The target is a nuclear transport factor 2 family protein from a Xanthomonadales bacterium, possibly a single domain of it.

Target sequence: MWALLLTLLLVGCASTSPSSSGRSTGSTAAVVQGYEAAFNAHSPEQVGRWLHEELSWLAIDGDQVRVEARGRAAMLQWLHGYFAQLPDVRAQIETFHGDGRYVAVHECLSWRHEGQARQQCAHGTYEIDNGLIRRVWYWPVEG

The binder is an antibody Fv, starting as: VH: EVQLVESGGGLVQPGGSLRLSCAASGLTLSFSGMSWVRQAPGKGLEWVSVFYFFGGINNADSVKGRFTISRDNSKNTLYLQMNSLRAEDTAVYYCARTSMTMWMDVWGQGTTVTVSS VL: DIQMTQSPSSLSASVGDRVTITCRASQSTDYALNWYQQKPGKAPKLLIYAADNLESGVPSRFSGSGSGTDFTLTISSLQPEDFAIYYCQESDLYGLTATFGPGTKVDIK

This is the structural model for those sequences.
Amino acid sequence: MWALLLTLLLVGCASTSPSSSGRSTGSTAAVVQGYEAAFNAHSPEQVGRWLHEELSWLAIDGDQVRVEARGRAAMLQWLHGYFAQLPDVRAQIETFHGDGRYVAVHECLSWRHEGQARQQCAHGTYEIDNGLIRRVWYWPVEG
Amino acid sequence: EVQLVESGGGLVQPGGSLRLSCAASGLTLSFSGMSWVRQAPGKGLEWVSVFYFFGGINNADSVKGRFTISRDNSKNTLYLQMNSLRAEDTAVYYCARTSMTMWMDVWGQGTTVTVSS
Amino acid sequence: DIQMTQSPSSLSASVGDRVTITCRASQSTDYALNWYQQKPGKAPKLLIYAADNLESGVPSRFSGSGSGTDFTLTISSLQPEDFAIYYCQESDLYGLTATFGPGTKVDIK
């Protein structure tokens, strides 16, 4: 009787298995790091090497999920305009708890507007498919 | 349910000013791109101004220097400050939620601005 | 100089007809062309985004296609509720601006 109760209490801590294969946690974080570096180089072409052709960029707001952008080609064109308009923009992407397909992130963008520092942060998840970013879900961090 | 409700339209003289409001519910404006789109009587749609998803703003050439888009996150409300109004600014003004790559998937029902002597 | 066009400017068709509306973008854009429906006295409603993606809740009789500068909205079997004005809209992804076409009026016979 009491042995069954102890077993149930111990099951809640079983998520610590190491996952260190080359395309597990390490490769998903490495993809996000590569994307970050390319973004900060302000090179849409370098960013594109990290993007799946069928990329979806998604925003979460409560119960709503909205498509913000669709497709690598459109994203590359958008990045040209974006970097031209925000030539000082920098991304800082911190990764948490990835597996072979998904990695959770905290992402902040910083830039200057009329001499003043600006920042926007979001929680997110990147879905990685064969070393390429397939989908990104974002929701805001309060700030 | 997502709703956008515009207000602040009315009759104004040429050279005058007016501020439009767009109150959002079911949608967090601090994490959304938003646009103003107008439609003159019997005419098509004309994009006017955007507050981008990633931050920053842009205005159509026809209103640049006269109109200013802004938002108040504490009130979840978008604004369009319209100065130096002209007769050709007469239109129904819609606010619309705008994706990162500039499609408008949620629209308000509009508020009417008439610029007339 | 470079402006969007839509063809035809107006058309009349019967319930059940296949209707095709074309849009010529001002610049080459493969994923930055969108379609809207506007009924009399109502706000516009998004139908198709990024050339060929059907917006949630839009009937499957609507479809988009095209690339470069030439894009098409198709209604496979026209319904009485489809009488409206249809607008295409180009996003200039380099300038981060939006431009609407002049509209196509669809009347039901």

The site spans a strand carrying Arg66 and Glu68, a helix carrying Trp78 and Tyr82, and neighboring strands. Numbering is sequential along each chain. Binder residues are marked heavy or light, and all others are the target's. All structures and binding effects here are computed, not measured.

Trial 1 mutates light tyrosine 49 to aspartate, and predicted binding is about as strong as in the baseline, the best design so far. This framework position trades packing on Val67 for a salt bridge with Arg70. Heavy Arg97 meanwhile loses its salt bridge with Glu68, so gains and losses may cancel.

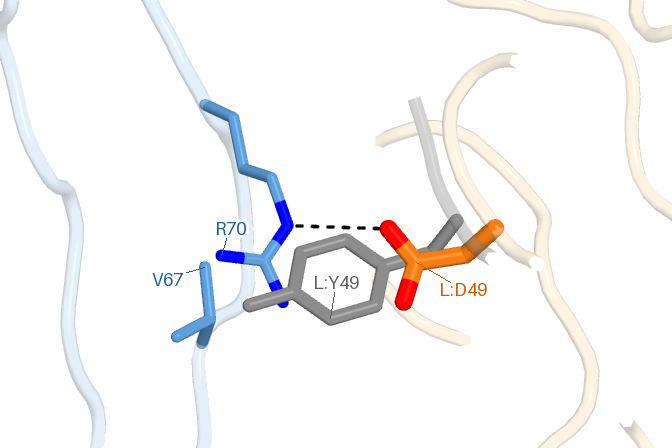
Light tyrosine 49 to aspartate near Val67 and Arg70, with the old side chain gray, the new one orange and target residues blue. The close-ups each come from a single predicted structure, whose polar contacts are dashed; the description keeps to bonds found in a majority of the models.

In trial 2, the binder bearing heavy aspartate 105 to leucine is predicted to engage the target far less tightly than the baseline. In CDR-H3, leucine packs on Arg66, which aspartate only grazes. Heavy Arg97 also lies close to Arg66, so the lost negative charge may have been easing their repulsion.

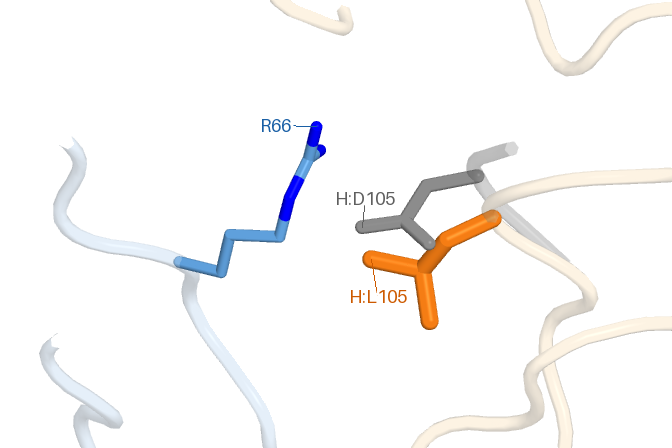
Heavy aspartate 105 to leucine beside Arg66.

With light glycine 95 to serine, trial 3 likely ranks alongside the baseline. This CDR-L3 position goes from brushing Gln85 to a backbone hydrogen bond with it, and the pose shifts, without a net benefit.

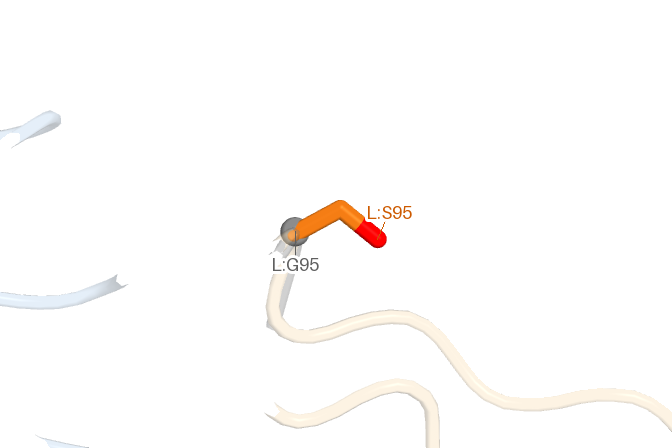
Light glycine 95 to serine, with no target residue close enough to draw.

Trial 4 introduces light tyrosine 94 to lysine, and the computed verdict is essentially no change. Both side chains pack on Gln77 and His80, suggesting that lysine's long carbon chain can stand in for the ring at this CDR-L3 position.

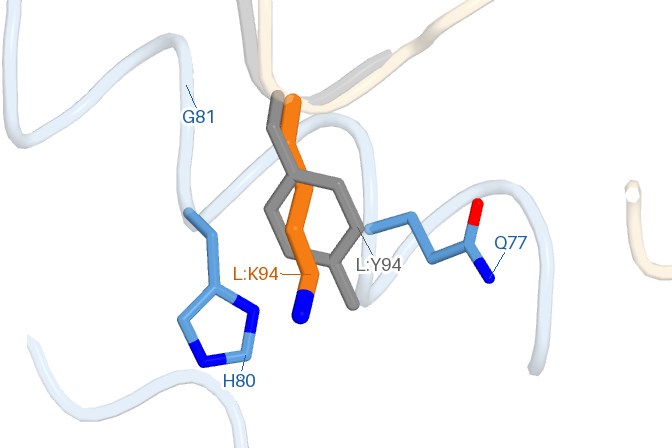
Light tyrosine 94 to lysine beside Gln77, His80 and Gly81.

In trial 5, heavy glycine 55 to aspartate is predicted to be neutral. Glycine in CDR-H2 scarcely reaches Trp111, whereas aspartate hydrogen bonds to it, packs on His113 and forms a salt bridge with Arg118. The cost of stripping water from a charge may offset these contacts.

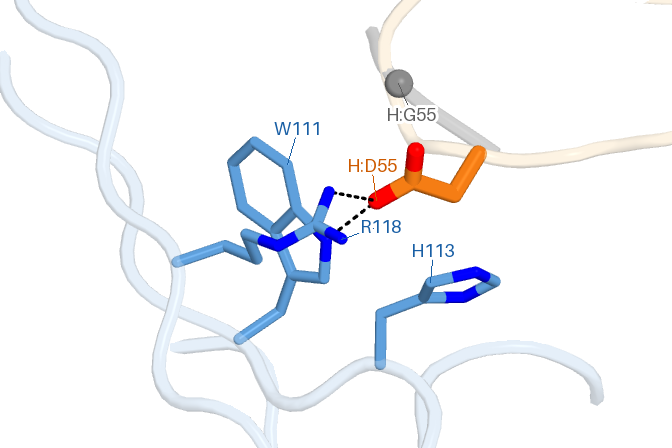
Heavy glycine 55 to aspartate with Trp111, His113 and Arg118.

Trial 6 takes heavy serine 99 to glycine, and the modelled binder ends up binding far worse. Packing on Glu68 nearly vanishes and the pose shifts. Heavy Met100 and heavy Thr101 lose their backbone-to-backbone hydrogen bonds with Glu68, and heavy Arg97 loses its salt bridge. Glycine probably leaves CDR-H3 too flexible to hold against the strand.

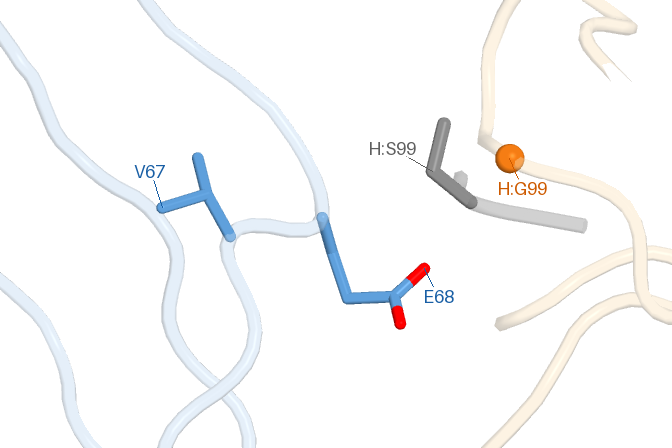
Heavy serine 99 to glycine beside Val67 and Glu68.

In trial 7, the light tyrosine 94 to phenylalanine variant has stronger predicted binding than the baseline. The ring still packs on Gln77 and His80, now without its hydroxyl. Heavy Phe31 moves from Tyr138 and Trp139 to Gln120, and heavy Met100 loses a backbone bond with Glu68. These contacts do not explain the gain. This variant becomes the baseline.

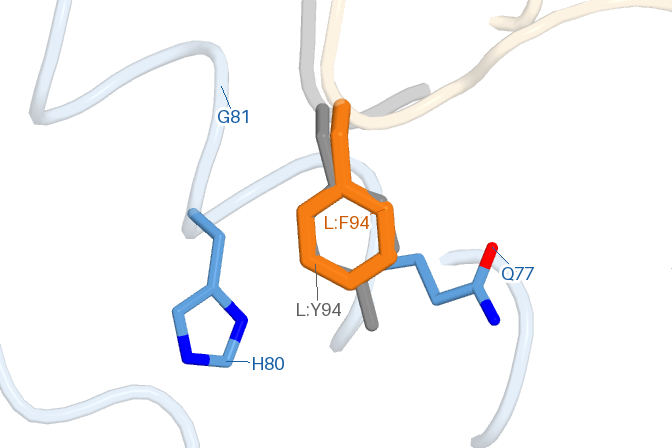
Light tyrosine 94 to phenylalanine beside Gln77, His80 and Gly81.

In trial 8, the binder bearing heavy serine 99 to alanine is expected to hold the target about as tightly as the baseline. Alanine keeps the packing on Glu68. Taken with the glycine result, this suggests that a small side chain matters here and the hydroxyl is dispensable.

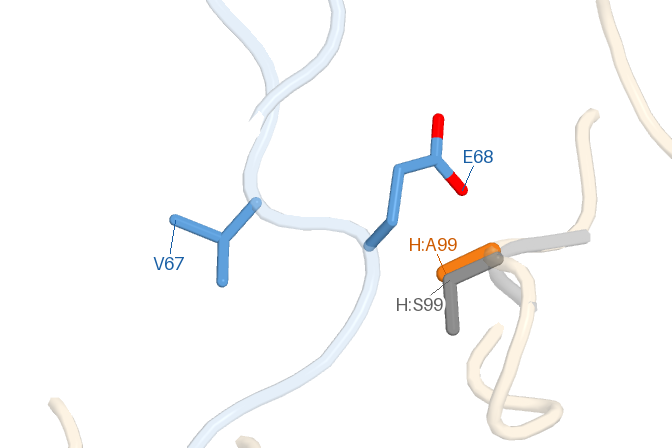
Heavy serine 99 to alanine beside Val67 and Glu68.

With light glycine 95 to tyrosine, trial 9 likely ranks below the baseline. Neither residue makes steady target contact. Elsewhere, heavy Phe53 leaves Trp78, heavy Phe54 leaves Gln85, and heavy Phe31 returns to Tyr138 and Trp139. The effect seems indirect, and its cause is unclear.

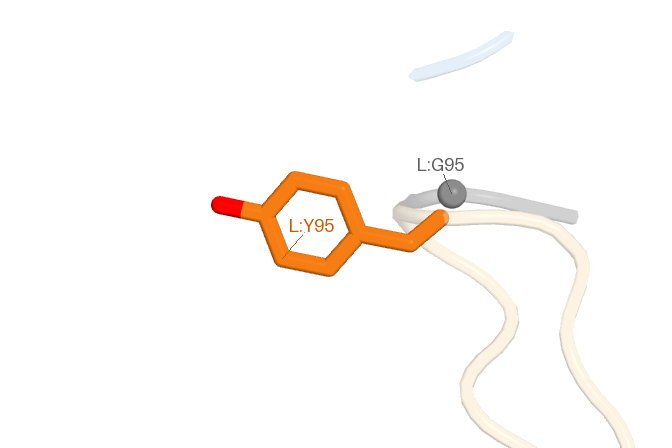
Light glycine 95 to tyrosine, with no target residue close enough to draw.

Trial 10 introduces heavy glycine 56 to proline, and the computed verdict is improvement. Glycine has no lasting contact, while proline packs on Tyr82 and Leu86. Its nonpolar ring suits this hydrophobic patch and may also stiffen CDR-H2. The surrounding contacts change just as in trial 9, which points to the proline itself as the source of the gain. It joins light Phe94 in the baseline.

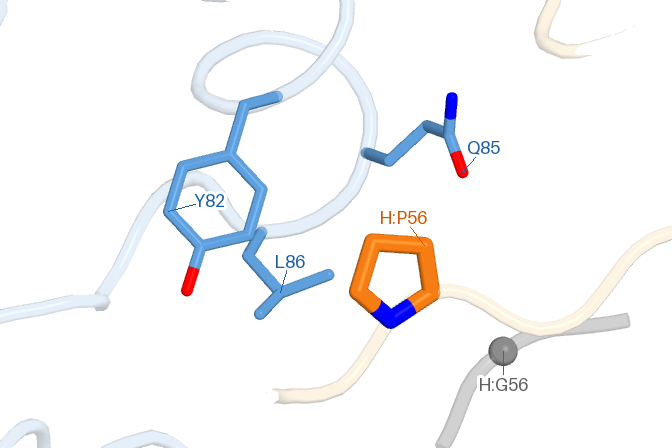
Heavy glycine 56 to proline with Tyr82, Gln85 and Leu86.

In trial 11, reverting light phenylalanine 94 to tyrosine is predicted to be neutral. Phenylalanine now rests on His80, Gly81 and Ala84, whereas tyrosine rests on Gln77 and His80, and heavy Asn58 gains a hydrogen bond to Gln85. Phenylalanine's earlier advantage thus appears to depend on context, though it stays in the baseline.

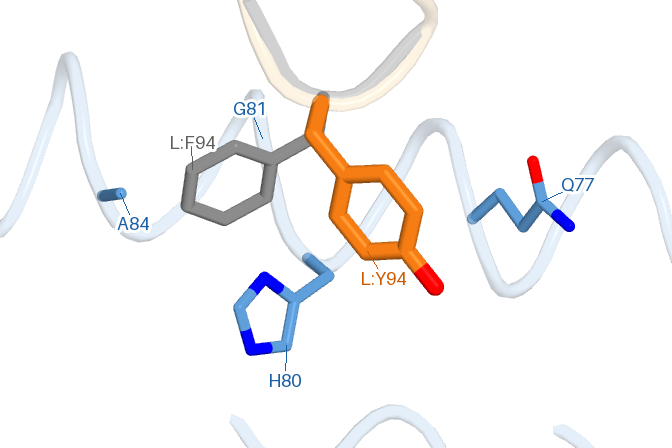
Light phenylalanine 94 to tyrosine with Gln77, His80, Gly81 and Ala84.

Trial 12 changes heavy tyrosine 52 to phenylalanine, and the modelled binder ends up binding about as well as before. Neither ring at this CDR-H2 position holds a steady target contact, so the hydroxyl probably contributes little. Heavy Thr101 loses its packing on Trp78 at no evident cost.

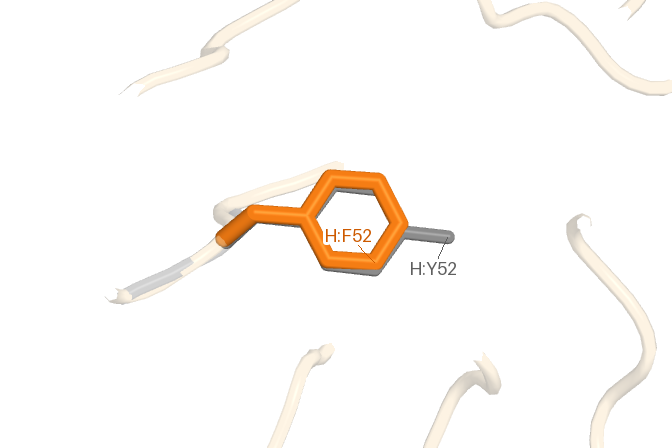
Heavy tyrosine 52 to phenylalanine, with no target residue close enough to draw.

Trial 13 repeats light glycine 95 to tyrosine with heavy Pro56 present, and predicted binding is about as strong as in the baseline. Glycine's faint contact with Gln85 disappears, and tyrosine finds no stable partner. The earlier penalty does not recur, but the added bulk again brings no benefit.

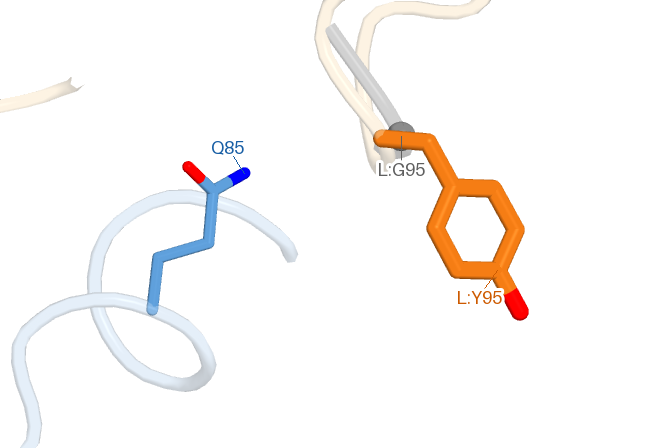
Light glycine 95 to tyrosine near Gln85.

Trial 14 revisits heavy glycine 55 to aspartate, and this binder is predicted to engage the target far less tightly than the baseline. Where glycine skims Leu86 and Trp111, aspartate again reaches Trp111, His113 and Arg118. This time heavy Pro56 loses its packing on Tyr82, and heavy Phe54 loses its backbone hydrogen bond to that residue. Next to proline, the loop may need glycine's freedom to stay seated on the helix.

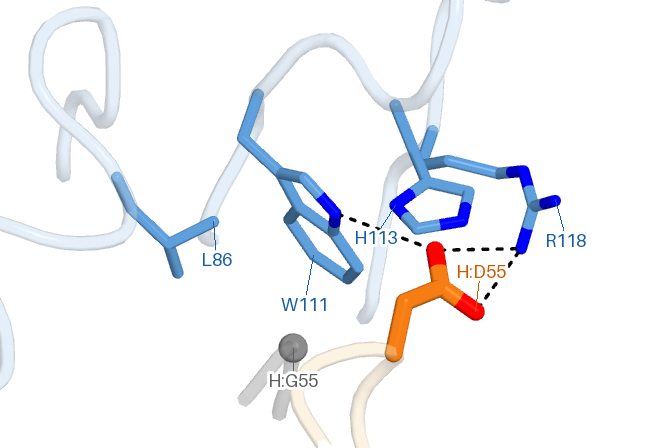
Heavy glycine 55 to aspartate with Leu86, Trp111, His113 and Arg118.

The best design comes from trial 10 and carries light tyrosine 94 to phenylalanine and heavy glycine 56 to proline. It is predicted to bind better than the start, with a confidently modelled interface.

Final sequence: VH: EVQLVESGGGLVQPGGSLRLSCAASGLTLSFSGMSWVRQAPGKGLEWVSVFYFFGPINNADSVKGRFTISRDNSKNTLYLQMNSLRAEDTAVYYCARTSMTMWMDVWGQGTTVTVSS VL: DIQMTQSPSSLSASVGDRVTITCRASQSTDYALNWYQQKPGKAPKLLIYAADNLESGVPSRFSGSGSGTDFTLTISSLQPEDFAIYYCQESDLFGLTATFGPGTKVDIK

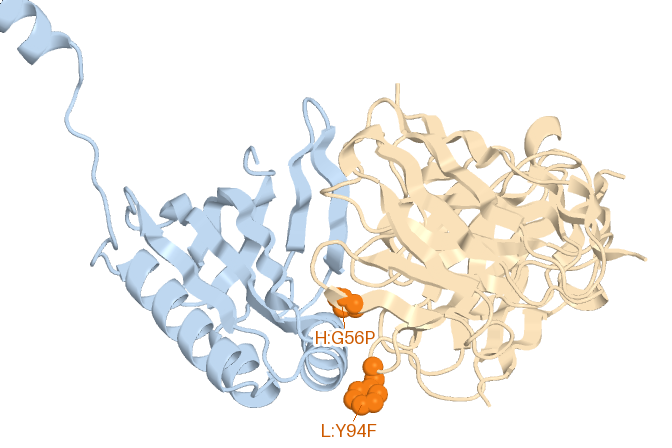
The final complex, with the target pale blue, the binder pale orange and the mutated side chains as orange spheres.

For this target, the predictions favor a CDR-H3 whose backbone pairs with Glu68 through heavy Met100 and heavy Thr101, supported by serine or alanine at heavy 99. Heavy Asp105 is best kept, probably to balance the arginines nearby. Large nonpolar side chains carry much of the modelled interface, although most remain unvaried here: heavy Met100 on Trp57, Met75 and Trp78, heavy Trp103 along Val67 to Ala69, and heavy Phe31 on Tyr138 to Pro140. Along the helix, the predictions favor heavy Phe54, Gly55 and Pro56 together, covering Trp78, Tyr82 and Leu86, with either phenylalanine or tyrosine at light 94 once the proline is present.

They disfavor glycine at heavy 99, leucine at heavy 105 and aspartate at heavy 55 beside the proline. Tyrosine at light 95 is neutral at best, and new salt bridges to Arg70 or Arg118 bring no predicted gain.